# Changing a nanobody against a Flammeovirgaceae response regulator

The target is a response regulator from Flammeovirgaceae: MDNNNYLIVEDQDIETMVTSRLIKKWFPDLVSTEKRNGKEALEYLSNSKNKFPGMIMVDLIMPIMDGFEFLERYDKTFHSKHPNTIVIVFTTSINPRDKTKALSFKCVSGFLEKPIGKDELMKVLK

The starting nanobody, numbered sequentially like the target: QVQLVESGGGLVQAGDSLRVSCAGSGFTFGSYGMGWFRQAPGKEREFVASINWVGNSDYADSVRGRFTISRDNAESMMYLQMNSLKPEDTAVYYCAAARVRFRVPRGAEEFDYWGQGTQVTVSS

Backbone model:
Amino acid sequence: MDNNNYLIVEDQDIETMVTSRLIKKWFPDLVSTEKRNGKEALEYLSNSKNKFPGMIMVDLIMPIMDGFEFLERYDKTFHSKHPNTIVIVFTTSINPRDKTKALSFKCVSGFLEKPIGKDELMKVLK
Amino acid sequence: QVQLVESGGGLVQAGDSLRVSCAGSGFTFGSYGMGWFRQAPGKEREFVASINWVGNSDYADSVRGRFTISRDNAESMMYLQMNSLKPEDTAVYYCAAARVRFRVPRGAEEFDYWGQGTQVTVSS
Repeated sequence: MDNNNYLIVEDQDIETMVTSRLIKKWFPDLVSTEKRNGKEALEYLSNSKNKFPGMIMVDLIMPIMDGFEFLERYDKTFHSKHPNTIVIVFTTSINPRDKTKALSFKCVSGFLEKPIGKDELMKVLK
Repeated sequence: QVQLVESGGGLVQAGDSLRVSCAGSGFTFGSYGMGWFRQAPGKEREFVASINWVGNSDYADSVRGRFTISRDNAESMMYLQMNSLKPEDTAVYYCAAARVRFRVPRGAEEFDYWGQGTQVTVSS
């Protein structure tokens, strides 16, 4: 069992680096797997050779497949099969309707604004 | 091999406080959710408290506000501080570990490893 891996789905390299460095600072034994869009993330999750992550952090605004489309497909395909995986949206969006829409997906456990904070992250790990 | 060893049980009077401890070995302690269950004579084992890897916790309604679960991952220890003890708290207290790390575990079926238990007796 590998409880140390989490998935970041984020197209911007600087945002991925900031997020992964903050999480490593707070939780040194966590290791990120990083995907640049929803399509690559779904391909990773669909591959049975990969250990399924205990936590997924997904941005809403990405090319190719954005975060909302990722969440819709995840809800349909993976959520019921992986009830212990926590899915967190993390984004810079200023549109309050984005938060409402993200939280309407059954799979979504939390919504965080970038840059993420330690206390805010800990609050959605329930 | 995974081992969970409880200690700190004993006989106390109603209203007293007591702290029980659980030492974990044979696994990466900080990667596991942890919990306390208890079983009184003639009753089923019941949930008391649980804690995920970062310290977020949940409690049975019967102990909320009186009991506090905590953990020290560096020392591979979990604790249950029990305040305002009542005779109804008399039971064997079991330490348990769950492979569920990020979420706070609760149901007994979520816990993979169990200790042998420590007796807590609360007299009037």

All structures and binding outcomes here are computed predictions, not lab measurements.

## Tyr32 to Phe, Trp53 to Phe, Arg99 to Thr, Arg101 to Glu

As a result of changing tyrosine 32 and tryptophan 53 to phenylalanine, arginine 99 to threonine and arginine 101 to glutamate, predicted affinity decreases. The binder's Arg101 forms a salt bridge with target Asp29, which glutamate could repel. But this candidate has no reliable pose, and no single change can be blamed. The starting nanobody remains the parent sequence.

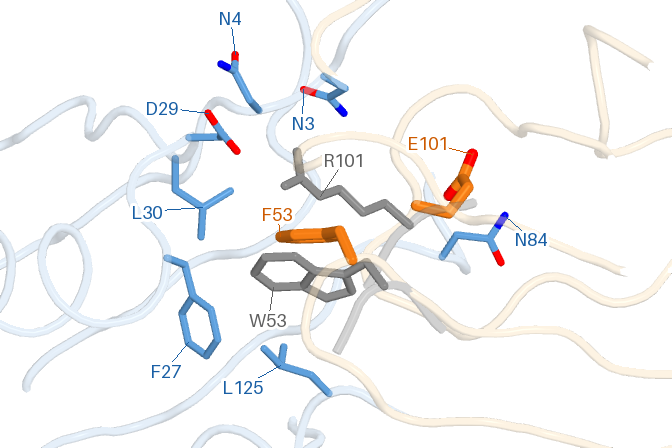
Tryptophan 53 to phenylalanine and arginine 101 to glutamate (old side chains gray, new ones orange), with target Phe27, Asp29 and Leu125 in blue. In every panel, a dashed line is a polar contact in that particular model; the text goes by what most predictions agree on, which may be fewer bonds.

## Ser31 to Val, Asn56 to Asp, Phe102 to His, Val104 to Gly

Here's what serine 31 to valine, asparagine 56 to aspartate, phenylalanine 102 to histidine and valine 104 to glycine do together: they lower predicted affinity. In the parent sequence, Phe102 of the CDR3 loop nestles among target Leu30, Gly54, Met55, Ile86 and Leu125. Polar histidine may suit that greasy patch poorly, though the new contacts are uncertain. The changes are dropped.

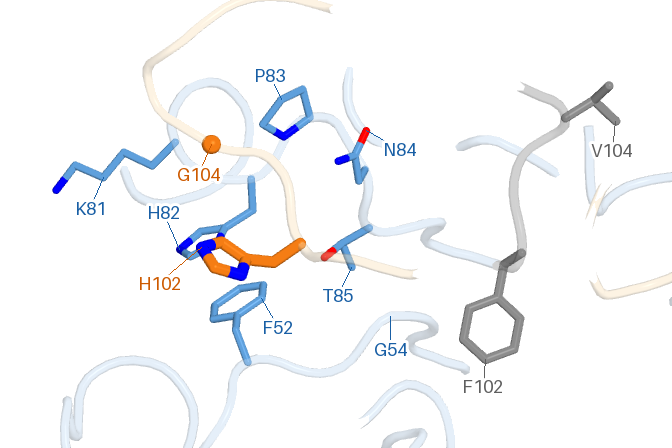
Phenylalanine 102 to histidine and valine 104 to glycine, overlaid on the earlier pose near target Gly54, Pro83 and Asn84.

## Arg99 to Leu

Relative to the parent sequence, arginine 99 to leucine makes a much poorer predicted binder. Arg99, in CDR3, rests against target Met1, while the leucine candidate cannot be placed with confidence. That modest contact doesn't explain so large a loss. Arginine stays.

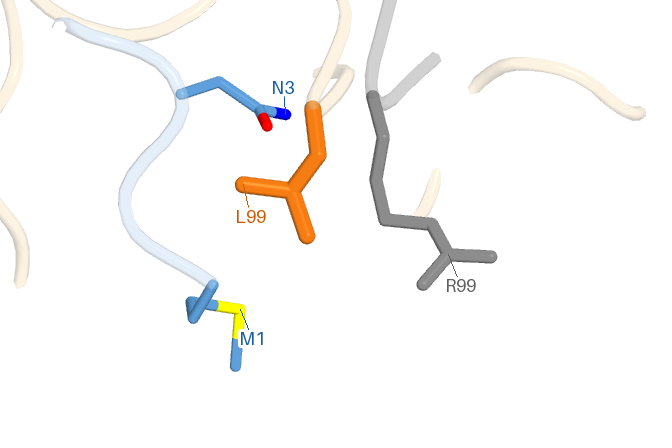
Arginine 99 to leucine, beside target Met1 and Asn3.

## Arg101 to His

The predicted effect of arginine 101 to histidine on affinity is detrimental. Besides pairing with target Asp29, this CDR3 arginine hydrogen-bonds to Asn4 and the backbone of Asn3. Shorter and mostly neutral, histidine probably cannot maintain that network. No dependable pose emerges, and the change is discarded.

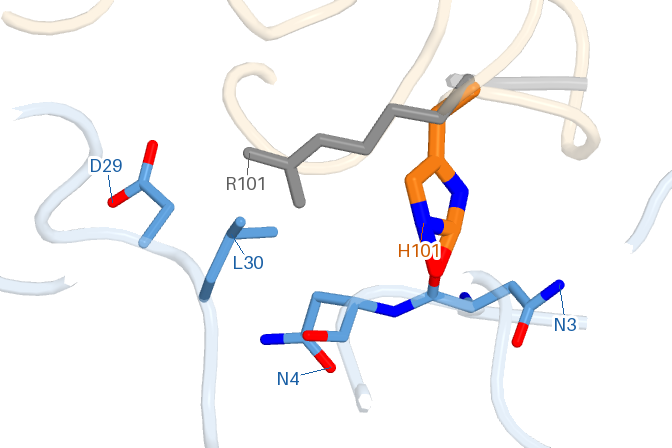
Arginine 101 to histidine, with target Asn3, Asn4 and Asp29.

## Asn52 to Asp, Asn56 to Glu, Val100 to Ala, Val104 to Ala

With asparagine 52 changed to aspartate, asparagine 56 to glutamate, and valines 100 and 104 to alanine, predicted affinity falls sharply. In the parent sequence, both CDR2 asparagines hydrogen-bond to the target backbone at Leu125, and Asn56 also reaches that of Met122. The valines lean on target Asn84 and Lys126.

Losing amide hydrogen-bond donors and trimming the valines could both hurt, but the candidate's pose is unresolved. It is set aside.

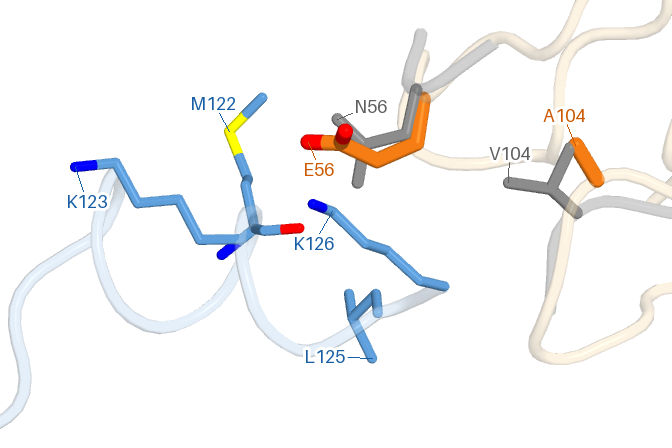
Asparagine 56 to glutamate and valine 104 to alanine, overlaid on the earlier pose near target Met122, Leu125 and Lys126.

## Ser31 to Val, Tyr32 to Pro, Asn56 to Tyr, Phe102 to Tyr

Here's what serine 31 to valine, tyrosine 32 to proline, asparagine 56 to tyrosine and phenylalanine 102 to tyrosine do: they greatly lower modelled affinity. Ser31 and Tyr32 in CDR1 only graze the target, but proline could distort their loop. The new tyrosines might disrupt Asn56's hydrogen bonds and push a hydroxyl into Phe102's nonpolar site. Without a trustworthy pose, these remain guesses. None of the changes is kept.

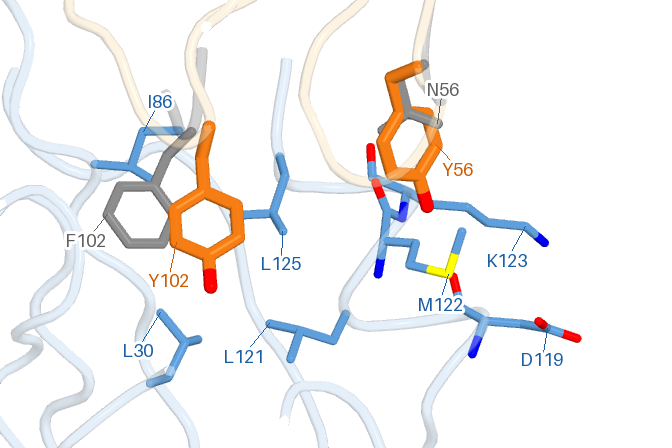
Phenylalanine 102 and asparagine 56 to tyrosine, overlaid on the earlier pose near target Leu30, Ile86, Met122 and Leu125.

## Arg101 to Ala

Compared with the parent sequence, arginine 101 to alanine gives a poorer predicted binder. No convincing pose is found, and a methyl group presumably offers little to replace arginine's bonds to target Asn3, Asn4 and Asp29. The parent sequence stands.

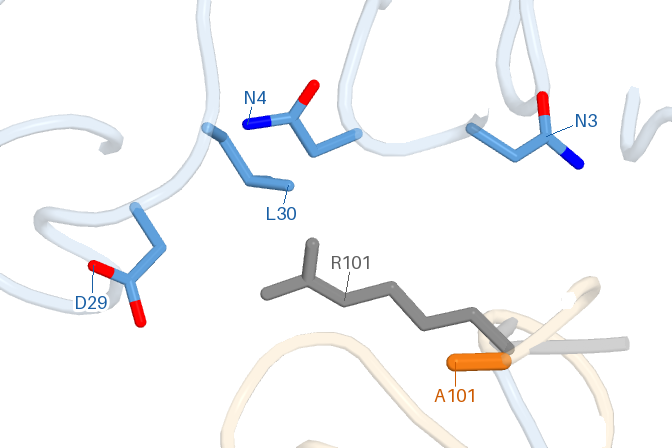
Arginine 101 to alanine, with target Asn3, Asn4 and Asp29.

## Trp53 to Phe

The expected effect of tryptophan 53 to phenylalanine on affinity is beneficial. In CDR2, tryptophan lies against target Phe27, Leu30 and Leu125, and phenylalanine keeps the contacts with Phe27 and Leu125. The smaller ring may fit this hydrophobic surface more comfortably.

This candidate becomes the parent sequence. The same change appears in the first candidate, so a losing combination can hide a useful substitution.

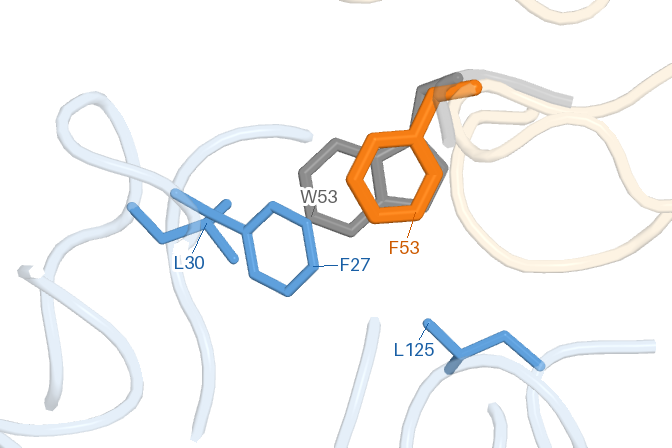
Tryptophan 53 to phenylalanine, with target Phe27, Leu30 and Leu125.

## Val54 to Ile, Arg99 to Lys, Arg101 to Ser, Phe102 to Trp

As a result of valine 54 to isoleucine, arginine 99 to lysine, arginine 101 to serine and phenylalanine 102 to tryptophan, computed affinity decreases. The pose shifts: the binder's Trp102 gives up target Ile86 and Leu125 and reaches Asn3, Asn4 and Tyr6. Ile54 loses target Met122, and neither Lys99 nor Ser101 holds a steady contact.

Binder Asn52 and Phe53 also let go of target Leu125, although Ser57 gains a backbone hydrogen bond to target Lys126. Tryptophan may be too bulky here, but it isn't tested alone. The changes are dropped.

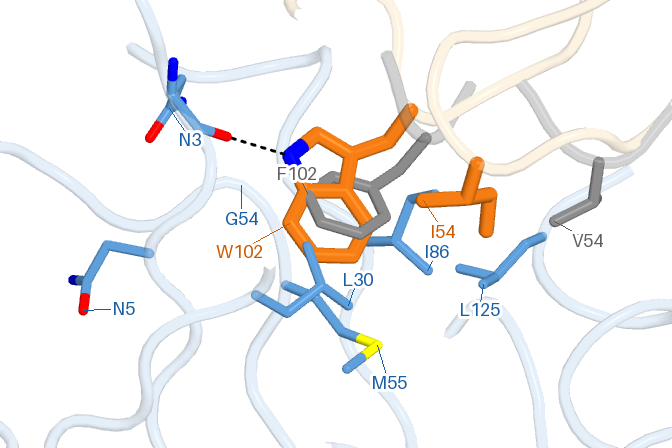
Phenylalanine 102 to tryptophan and valine 54 to isoleucine, with target Asn3, Leu30, Met55, Ile86 and Leu125.

## Val104 to Glu

Here's what valine 104 to glutamate does to this binder: it lowers predicted affinity steeply. Val104 in CDR3 sits against target Lys126, so a salt bridge might seem likely, yet the candidate finds no reliable pose. Perhaps this spot favors nonpolar contact with lysine's hydrocarbon stem and accommodates a charge poorly. Valine is retained.

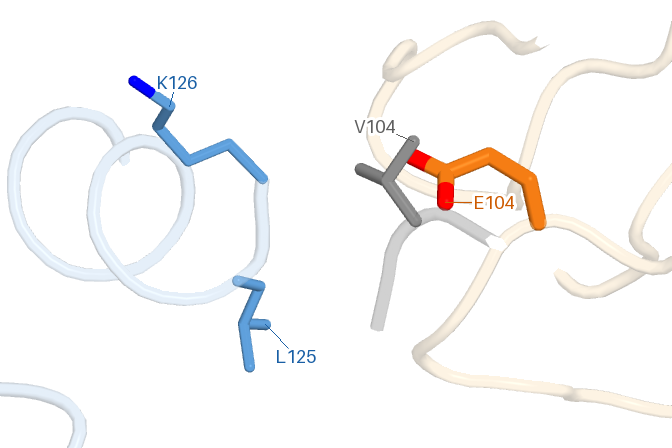
Valine 104 to glutamate, beside target Leu125 and Lys126.

## Gly30 to Ser, Arg99 to Ser, Arg101 to Ile, Val104 to Pro

Relative to the parent sequence, glycine 30 to serine, arginine 99 to serine, arginine 101 to isoleucine and valine 104 to proline make a better predicted binder. Ile101 gives up the salt bridge but lies against target Asn3 and Asn4. Target Asp29 now hydrogen-bonds to Ser30 in CDR1, where glycine had no lasting contact.

Ser99 only brushes target Asn3, and Pro104 skims target Leu125 and Lys126. Elsewhere, binder Tyr32 and Phe53 pick up target Met1 and Leu30 respectively, while Val54 loses target Leu125.

A new partner for Asp29 may make Arg101 dispensable, though the credit belongs to the group. All four changes carry forward.

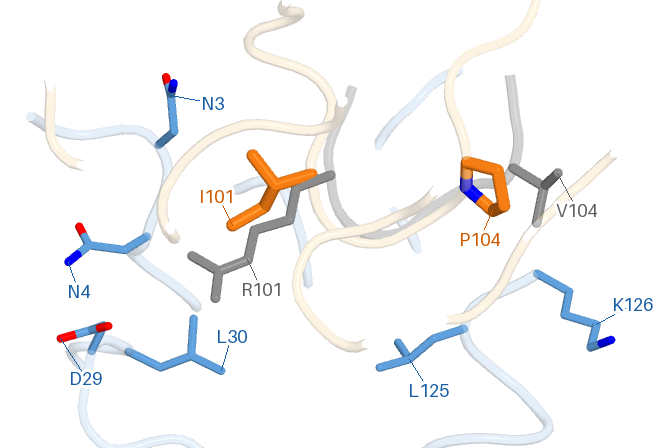
Arginine 101 to isoleucine and valine 104 to proline, with target Asn3, Asn4, Asp29 and Lys126.

## Pro105 to Val

The modelled effect of proline 105 to valine on affinity is beneficial. This CDR3 proline has no steady target contact, and valine only grazes target Asn84. Meanwhile, the hydrogen bond to Asn84's side chain passes from binder Arg103 to Glu110. The gain may be indirect, with the loop settling differently once the rigid proline is gone. Val105 joins the parent sequence.

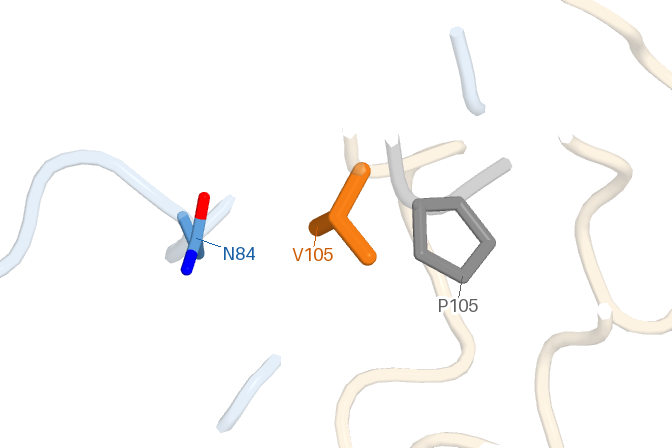
Proline 105 to valine, near target Asn84.

## Ala108 to Pro

After changing alanine 108 to proline, predicted affinity roughly holds. Neither residue engages the target consistently from this CDR3 position, which may explain the tolerance. Alanine stays.

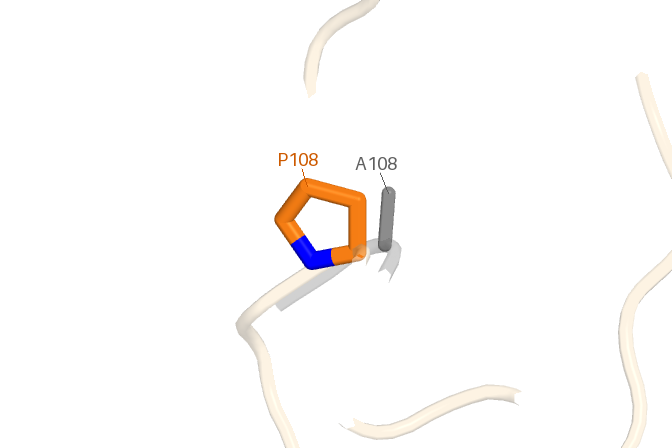
Alanine 108 to proline, with no target residue close enough to draw.

## Phe111 to Tyr

Here's what phenylalanine 111 to tyrosine does: it leaves expected affinity about the same. Neither CDR3 ring makes lasting contact with the target, so the added hydroxyl seems to have little to offer. The parent sequence keeps phenylalanine.

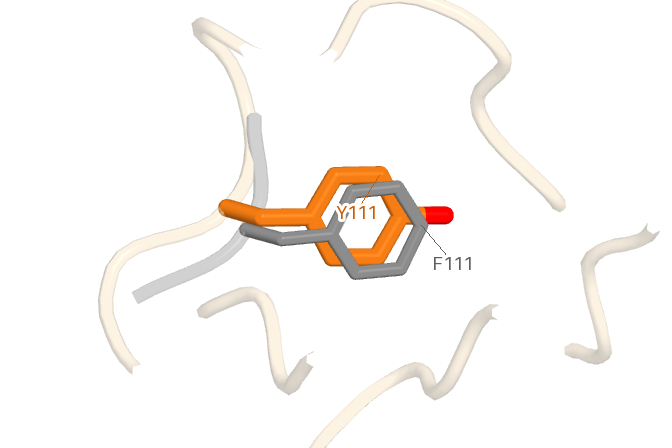
Phenylalanine 111 to tyrosine, with no target residue near enough to show.

## Glu110 to Leu

Relative to the parent sequence, glutamate 110 to leucine makes a roughly equivalent predicted binder. This CDR3 position trades its hydrogen bond to target Asn84 for a glancing touch, suggesting that the bond isn't essential. The change is not adopted.

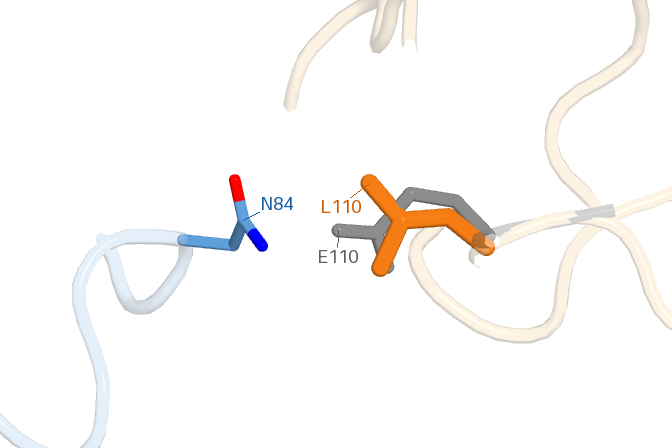
Glutamate 110 to leucine, beside target Asn84.

## The resulting design

The best design overall is: QVQLVESGGGLVQAGDSLRVSCAGSGFTFSSYGMGWFRQAPGKEREFVASINFVGNSDYADSVRGRFTISRDNAESMMYLQMNSLKPEDTAVYYCAAASVIFRPVRGAEEFDYWGQGTQVTVSS

It combines glycine 30 to serine, tryptophan 53 to phenylalanine, arginine 99 to serine, arginine 101 to isoleucine, valine 104 to proline and proline 105 to valine. It is predicted to bind far better than the starting nanobody, with moderate confidence in the modelled interface.

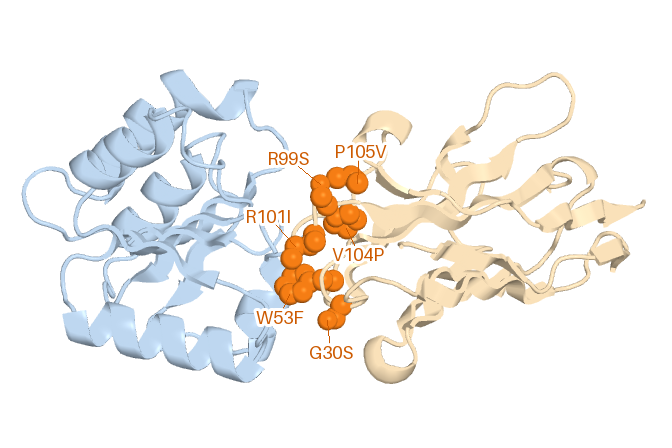
The whole final complex, with the target pale blue, the binder pale orange and the changed side chains as orange spheres.

## What this target wants from a binder

The predictions favor a hydrophobic center. Binder Phe102 sits among target Leu30, Met55, Ile86 and Leu125, while binder Phe53 and Val54 cover target Phe27 and its surroundings. Phenylalanine beats tryptophan at 53. Every replacement at 102 fares worse, though always alongside other changes.

Around that center, the favored design keeps neutral amides at 52 and 56 for the target backbone, and Val100 and Arg103 against target Asn84. Target Asp29 appears to want a polar partner: either binder Arg101, or Ser30 in the combination with Ser99, Ile101 and Pro104. Compact nonpolar residues work at 104, valine is preferred to proline at 105, and positions 108, 110 and 111 tolerate the changes tried.

The predictions argue against glutamate at 104, leucine at 99, and histidine or alanine as a lone replacement for Arg101. More tentatively, they also disfavor acidic side chains at 52 and 56.